Engineer: The target is the cobalt-zinc-cadmium resistance protein CzcD from Luteococcus, possibly just one domain of it. Its site is a mostly helical surface mixing nonpolar and charged side chains.

The target sequence: MTEQTMTQTTTTSSDERDLQEAEHIRRHHAHLVAELDGLTRAFHEAHDADTDRARAAVAAFLDDSLLPHARGEEETIYRAAAGLESGAPLVDALVREHQLIQQMVSAFGSSSLADARVWGLAISDTFRSHQAKEDEVVVPLLLAAPGVSLVEAHAGH

The starting minibinder: SSKKDIKIKILEWMADDLKRLVKYLIKLIKYRKDGDKDDDDEISKEDTRLPVVRIIIAFRRLKDDFDVFFKIALQ

Co-folded model of the target and the binder:
Amino acid sequence: MTEQTMTQTTTTSSDERDLQEAEHIRRHHAHLVAELDGLTRAFHEAHDADTDRARAAVAAFLDDSLLPHARGEEETIYRAAAGLESGAPLVDALVREHQLIQQMVSAFGSSSLADARVWGLAISDTFRSHQAKEDEVVVPLLLAAPGVSLVEAHAGH
Amino acid sequence: SSKKDIKIKILEWMADDLKRLVKYLIKLIKYRKDGDKDDDDEISKEDTRLPVVRIIIAFRRLKDDFDVFFKIALQ
Repeated sequence: MTEQTMTQTTTTSSDERDLQEAEHIRRHHAHLVAELDGLTRAFHEAHDADTDRARAAVAAFLDDSLLPHARGEEETIYRAAAGLESGAPLVDALVREHQLIQQMVSAFGSSSLADARVWGLAISDTFRSHQAKEDEVVVPLLLAAPGVSLVEAHAGH
Repeated sequence: SSKKDIKIKILEWMADDLKRLVKYLIKLIKYRKDGDKDDDDEISKEDTRLPVVRIIIAFRRLKDDFDVFFKIALQ
């Protein structure tokens, strides 16, 4: 009983930090998805003088938040997941999806107004489902992996 | 067991991307049949490329889903 209590306390504390980190990751993903959705819809519905500002807000979010988030994942949780059983091909596919999103961001920036509205909606849809893949597969893989701390992986250690 | 769970998740990705592909193909067909009837959305009319862009994206994603599934399944 004493041994189990000590073991559970140590395991629970480490598991609790990783479970908290997983929840923080999911909340951050939900925030990014909601922010992009709101910005791209506002741009899609913008008229007259508001149009340029709405487009610039989408562009700033893509360049300053979305793409840096994707690069950060490749250096942290993707790197850790790639070391797991069946992780390398999974991570390779998710990296290709980041590359697809980056290509769409480039198309958004170089497009006419009408086409940019289309690219904005397409980026938003693609990003939402991409984050769901991470939340449903990558995060659970890291949580379940013996000898892997999600907190440390997410910190880049 | 976790390898089987991953395979099932990737099959779900395939199903989702296939559903998107079909959805956007249907929209493309409806868009081309449009004389001027789908009209509550003027931006949709100006965005003649929306179904095409979404089809291309869904197709690329579906191809990658197949690729990762086979890489895992052949292990």

Analyst: Every structure and binding effect we discuss is computed rather than measured. Residues numbered up to 75 here are the binder's, and higher ones are the target's. Each step is compared with the parent, the best design so far.

Engineer: What does Arg49Ala/Leu50Gln/Arg54Thr/Lys71Leu do?

Analyst: It brings a large predicted loss. The binder's second helix gives up salt bridges from Arg49 to target Asp115 and Arg54 to Asp125, plus packing against Val118 and Pro89. The binder sits differently, with Thr54 against Gln103 and Trp119, so the old contacts probably help position it. The start remains the parent.

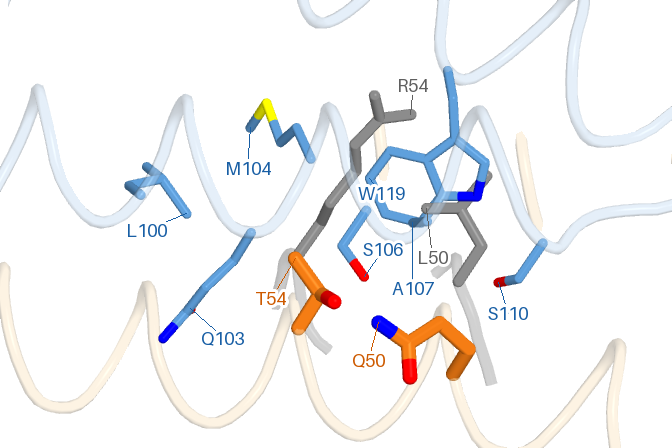
Arg54Thr and Leu50Gln near target Gln103, Ser110 and Trp119, with the old binder overlaid on the new pose, old side chains gray, new ones orange and target residues blue. The close-ups each come from a single predicted structure, whose polar contacts are dashed; only those that persist from model to model count as bonds in the text.

Engineer: And Trp13Glu/Ile26Lys/Arg60Lys/Arg61Met?

Analyst: That underperforms in silico. On the first helix, Trp13 lies against target Leu90, Lys133 and Val137; glutamate keeps only Lys133 and brings negative charge near Glu136. The arginine replacements also remove polar bonds to Gln103, Glu97 and Ser129, while position 26 stays off the interface.

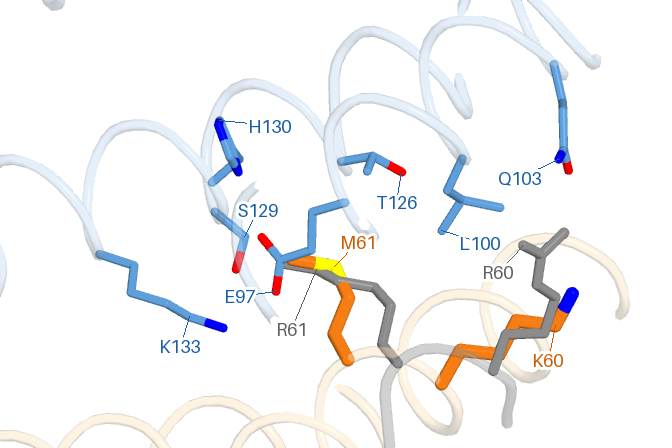
Arg61Met and Arg60Lys near target Glu97, Leu100 and Gln103.

Engineer: What about Ser2Leu/Asp64Tyr?

Analyst: It is a better predicted binder and becomes the parent. Leu2 reaches target Leu141, where serine had no lasting contact. Tyr64 trades a salt bridge with Arg96 for packing along both Arg96 and Glu97. Elsewhere, Trp13 adds Leu94 and Asp17 pairs with Lys133. Covering more nonpolar surface may help, though neither replacement is tested alone.

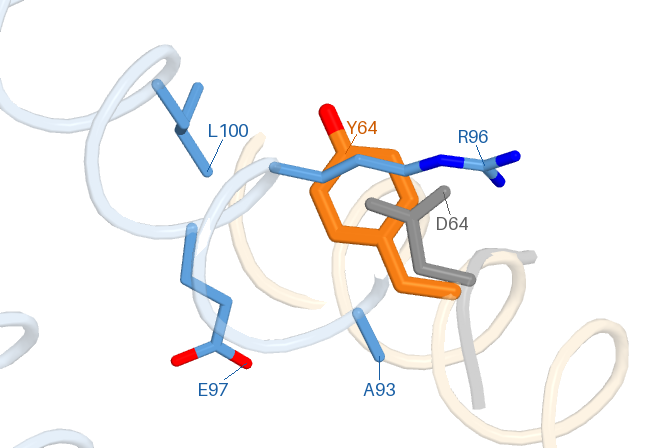
Asp64Tyr near target Ala93, Arg96 and Glu97.

Engineer: How does Arg20Gly/Arg61Met fare?

Analyst: It gives a predicted loss. Met61 keeps its packing against target Glu97 but none of arginine's other contacts. Arg20 only grazes Ser129, yet glycine there could loosen the first helix.

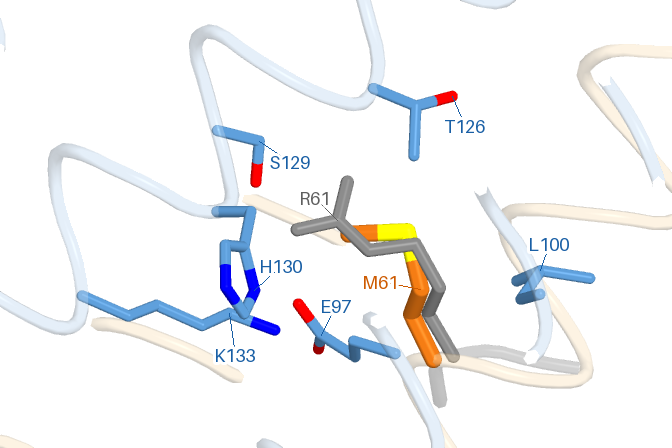
Arg61Met near target Glu97, Thr126 and Ser129.

Engineer: What happens with Ile10Lys/Arg20Glu?

Analyst: It underperforms heavily in silico, and no reliable binding arrangement emerges. Ile10 and Arg20 only brush target Leu90 and Ser129, so their contacts explain little. Placing a charge beside nonpolar Leu90 is one possible cost.

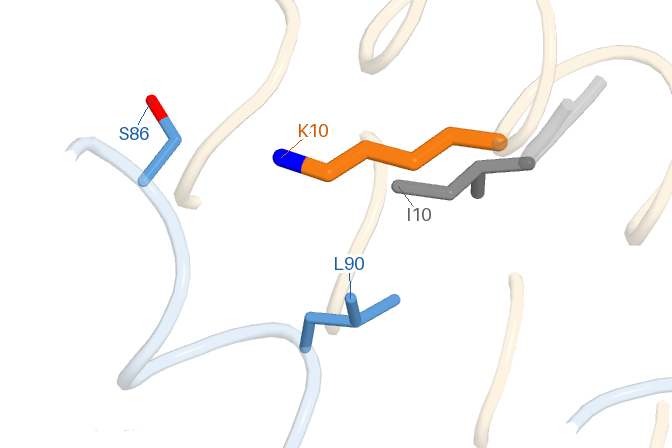
Ile10Lys near target Ser86 and Leu90, with the variant overlaid on the parent's pose.

Engineer: And Tyr24Arg/Leu50Trp?

Analyst: That is a far poorer predicted binder. Position 24 still skims target Asp125. Leu50 fits against Val118 and Leu121, whereas tryptophan leaves Leu121 for Asp115 and Trp119. Its bulk may displace neighbours: Val53 loses Val118 and Ile57 loses Thr126, although Arg20 and Arg61 gain salt bridges to Asp125.

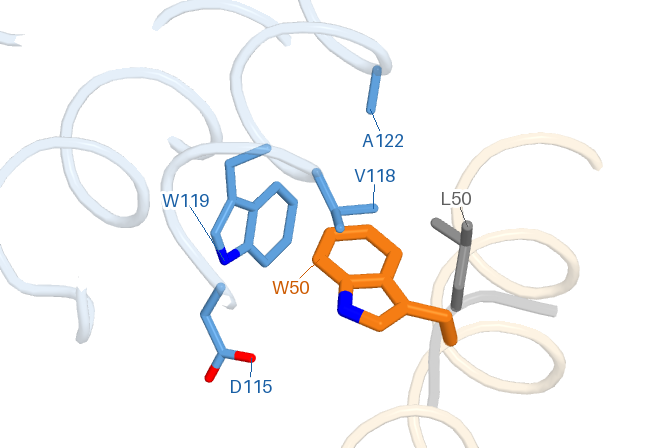
Leu50Trp near target Asp115, Val118 and Trp119, with the old binder overlaid on the new pose.

Engineer: What comes of Leu2Asp/Ile6Asn/Tyr24Lys/Ile72Tyr?

Analyst: A large predicted loss, with no dependable placement. Both nonpolar side chains meeting target Leu141 turn polar, and a bigger ring replaces Ile72 beside Ser86 and Pro89. Either change could disturb packing.

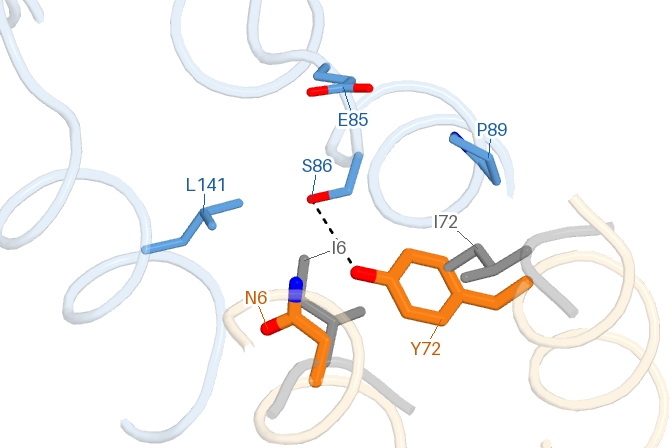
Ile6Asn and Ile72Tyr with target Ser86, Pro89 and Leu141.

Engineer: How about Leu2Ala/Ile10Met/Arg61Met/Val68Leu?

Analyst: It underperforms by a wide margin in silico. Ala2 no longer reaches target Leu141, and Met61 retains arginine's packing without its polar bonds. Leu68 adds Leu90, while position 10 drifts away from it. The contacts single out no cause for so large a drop.

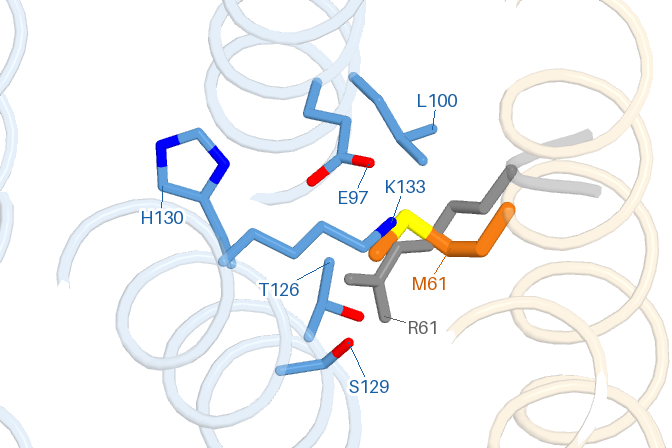
Arg61Met near target Glu97, Leu100 and Thr126.

Engineer: And Lys3Arg/Arg61Val?

Analyst: The predicted loss is large. Position 3 remains peripheral, while Val61 only grazes target Glu97, Leu100 and Lys133, losing arginine's packing and polar bonds. A short, branched side chain probably cannot span this gap.

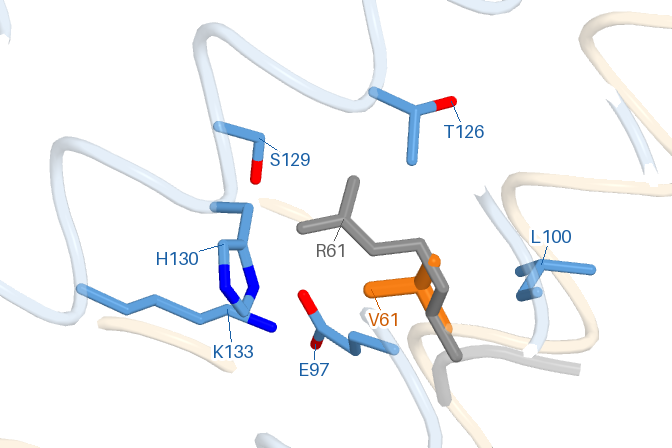
Arg61Val near target Glu97, Leu100 and Lys133.

Engineer: What does Lys9Phe/Arg20Tyr/Arg49Lys/Val68Pro give?

Analyst: A much poorer predicted binder, whose placement is uncertain. In the parent, Lys9 meets target Val137, Arg49 pairs with Asp115, and Val68 rests against Pro89 and Ala93. Proline interrupts helical hydrogen bonding, making it a plausible but unproven cause.

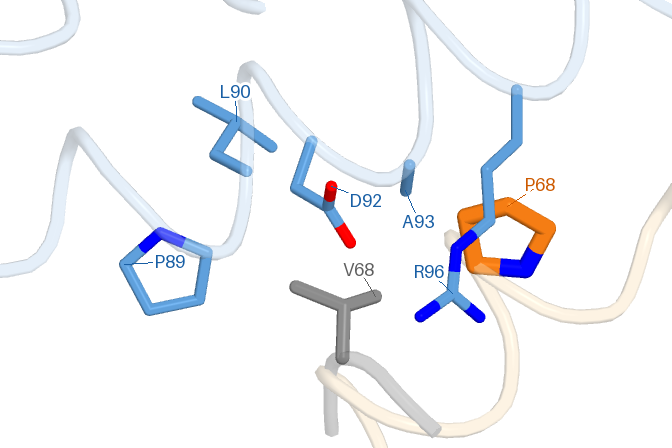
Val68Pro near target Pro89 and Ala93, with the variant overlaid on the parent's pose.

Engineer: What about just Arg60Lys/Arg61Met?

Analyst: It performs about equally in silico, and the parent stays. Lys60 still lies against target Leu100, and Met61 against Glu97 and Thr126. The arginines' polar bonds therefore seem dispensable when long side chains preserve packing. That shifts suspicion in the earlier Met61 steps toward accompanying replacements, such as Trp13Glu and Arg20Gly.

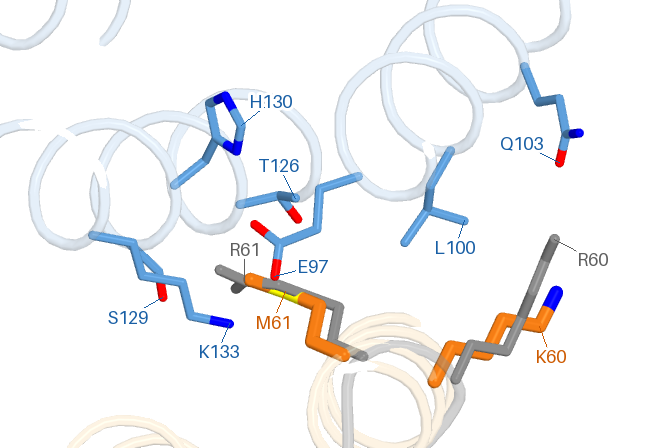
Arg61Met and Arg60Lys near target Glu97, Leu100 and Thr126.

Engineer: And Trp13Ala/Arg54Gln/Ile57Ala/Arg61Gln?

Analyst: That step is a large predicted loss. Ala13 gives up target Leu90, Leu94 and Val137. Gln54 makes a hydrogen bond to Asp125 in place of a salt bridge, Ala57 loses Thr126, and Gln61 loses Glu97 and Leu100. Uncovering the nonpolar patch beneath tryptophan likely contributes.

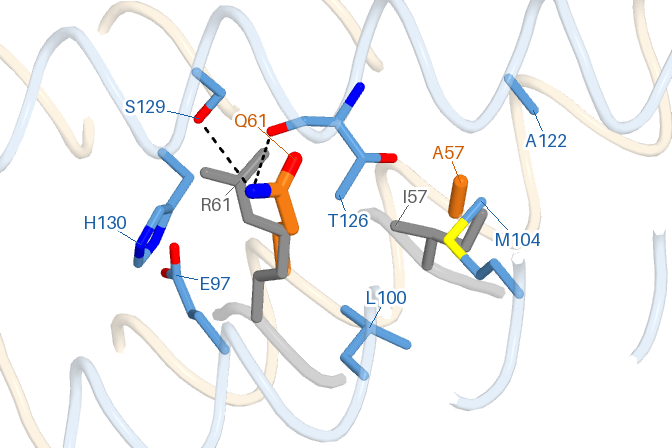
Arg61Gln and Ile57Ala near target Met104, Thr126 and Ser129.

Engineer: How does Lys9Leu/Arg20Tyr/Asp65Glu/Ile72Phe compare?

Analyst: It strongly underperforms in silico. Leu9 keeps target Val137, Glu65 still pairs with Lys133, and Phe72 keeps Ser86 and Pro89. Tyr20 adds a hydrogen bond to Asp125, while Arg61 loses Thr126. These small shifts leave the result unexplained.

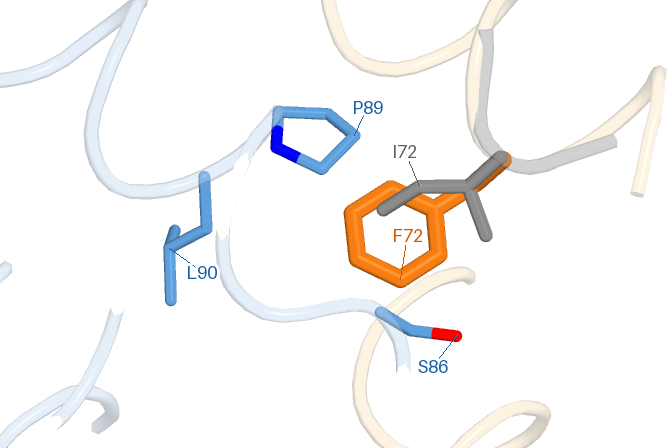
Ile72Phe near target Ser86, Pro89 and Leu90.

Engineer: What of Ile10Gln/Val53Ile/Asp65Ser/Ile72Val?

Analyst: It is a far poorer predicted binder. Gln10 and Ile53 keep their predecessors' neighbours, but Ser65 loses the salt bridge to target Lys133, and the shorter Val72 loses Ser86. Either missing contact may matter.

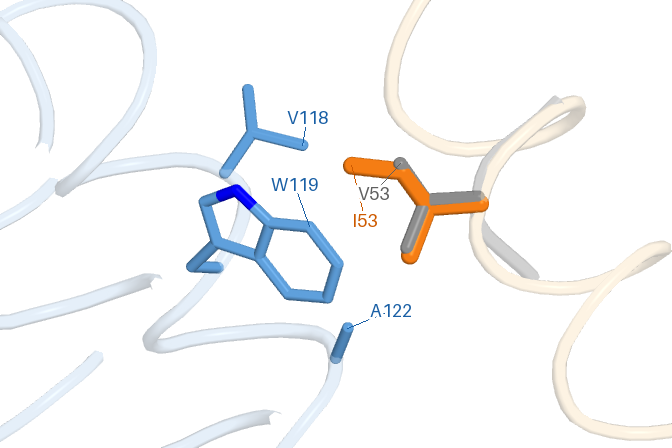
Val53Ile near target Val118, Trp119 and Ala122.

Engineer: And Lys9Ile/Val53Phe?

Analyst: A predicted loss. Ile9 still meets target Val137, and Phe53 meets Val118 and Trp119. However, Leu2 and Ile6 both leave Leu141, and Asp17 separates from Lys133, suggesting that the new shapes nudge the first helix.

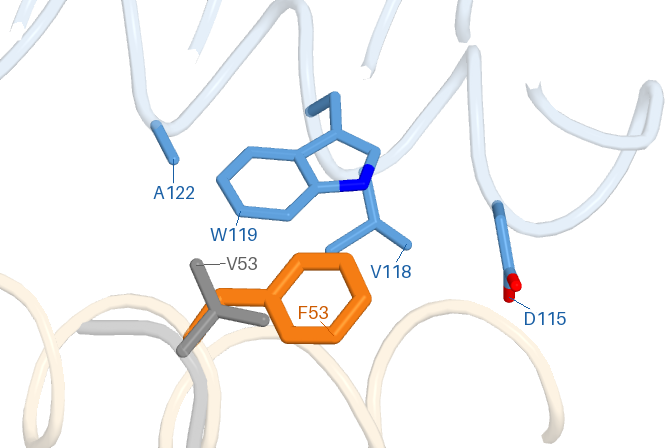
Val53Phe near target Val118, Trp119 and Ala122.

Engineer: What follows from Ile6Leu/Asp17Glu/Leu50Phe/Lys71Leu?

Analyst: It underperforms sharply in silico. Glu17 and Leu71 lack the parent's salt bridges to target Lys133 and Asp92, and Leu6 slips off Leu141. Phe50 retains Val118 and Leu121. New salt bridges to Glu136 and Asp125 apparently cannot compensate, with Trp13, Ile57 and Arg61 also shedding some packing.

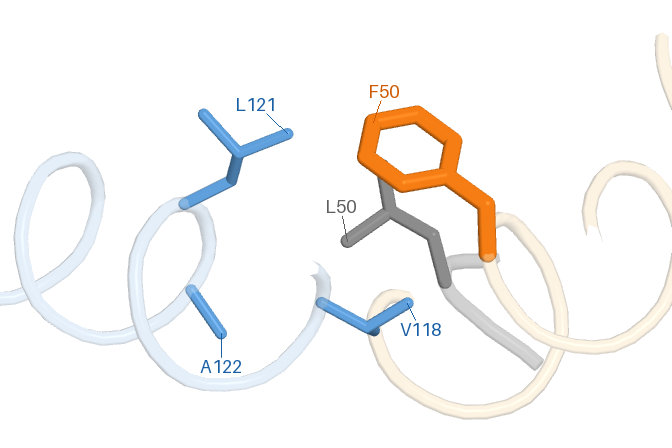
Leu50Phe near target Val118, Leu121 and Ala122.

Engineer: How about Ile6Leu/Ile10Phe/Trp13Gln/Arg61Thr?

Analyst: That yields a large predicted loss. Gln13 leaves the nonpolar patch to lie along target Ala132, Lys133 and Glu136, although Phe10 covers Leu90 and joins Leu6 on Val137. Thr61 only skims its neighbours, as valine did. Losing the broad ring at 13 and the reach at 61 may both count.

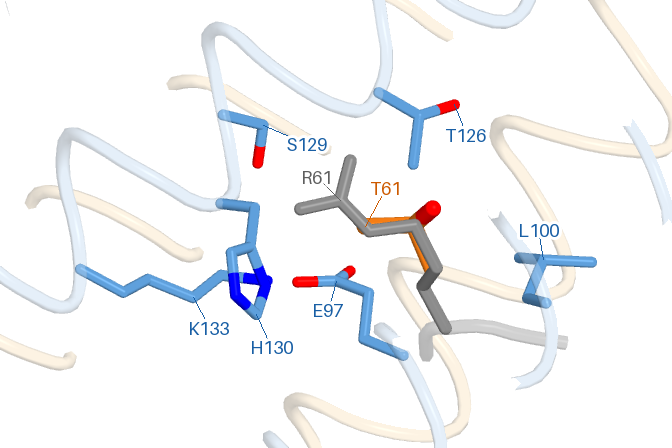
Arg61Thr near target Glu97, Leu100 and Thr126.

Engineer: And Lys3Gly/Asp17Ser/Arg20Tyr/Tyr64Trp?

Analyst: It is a much poorer predicted binder, without a trustworthy pose. Serine removes the charge that pairs with target Lys133, tryptophan enlarges the ring beside Arg96 and Glu97, and glycine may fray the first helix. Their effects cannot be separated.

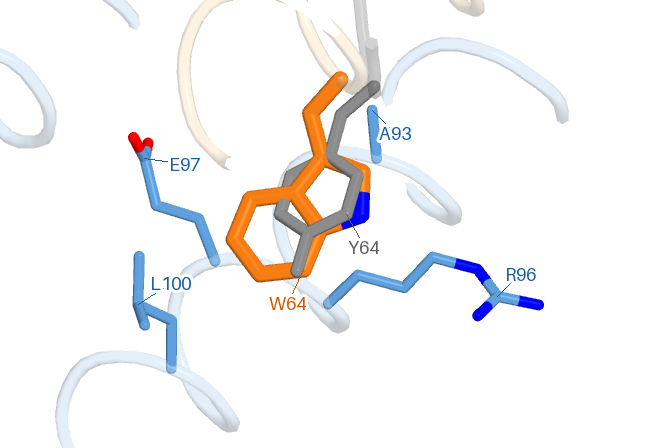
Tyr64Trp with target Ala93, Arg96 and Glu97.

Engineer: What does Ile6Ala/Ile57Ala/Val68Ala/Gln75Glu do?

Analyst: It outperforms the parent in silico and is carried forward. Position 6 moves from target Leu141 to Leu90, and Leu2 shifts to Glu85. Ala57 only brushes its neighbours, Ala68 keeps Pro89 but loses Ala93, and terminal Glu75 stays peripheral. Val53 gains Ala122, while Arg61 loses Thr126. Small, helix-favoring alanines may let the binder settle more comfortably, but the contacts alone do not explain the gain.

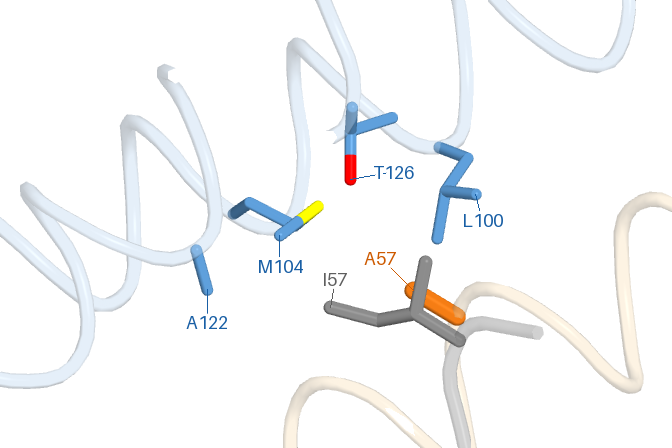
Ile57Ala near target Leu100, Met104 and Thr126.

Engineer: Which design is best overall?

Analyst: The one combining Ser2Leu/Asp64Tyr with Ile6Ala/Ile57Ala/Val68Ala/Gln75Glu. It is a better predicted binder than the start, with a confidently modelled interface.

Its sequence: SLKKDAKIKILEWMADDLKRLVKYLIKLIKYRKDGDKDDDDEISKEDTRLPVVRIIAAFRRLKYDFDAFFKIALE

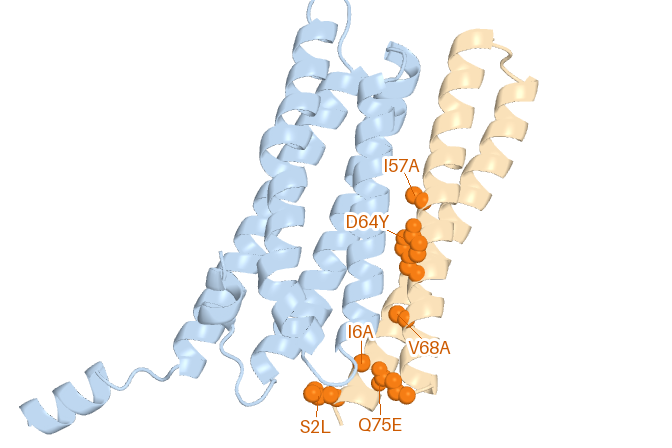
The whole final complex, with the target pale blue, the binder pale orange and side chains that differ from the start as orange spheres.

Engineer: So what does this target want from a binder?

Analyst: The predictions favor a broad aromatic at binder position 13, covering target Leu90, Leu94 and Val137, and modest nonpolar side chains at 50 and 53 around Val118. Positions 60 and 61 appear to need length to reach Leu100 and Glu97, with lysine and methionine serving about as well as the arginines. Leu2 with Tyr64, and alanines at 6, 57 and 68 with Glu75, are favored as groups.

Around that packing, the favored design matches charges: binder Arg49 and Arg54 with target Asp115 and Asp125, Asp17 and Asp65 with Lys133, Asp67 with Arg96, and Lys71 with Asp92. The predictions argue against stripping those pairs, shrinking Trp13, placing short branched residues at 61 or rings at 50 and 53, and putting glycine or proline in the helices. Every step combines replacements, so each single-position preference remains an inference.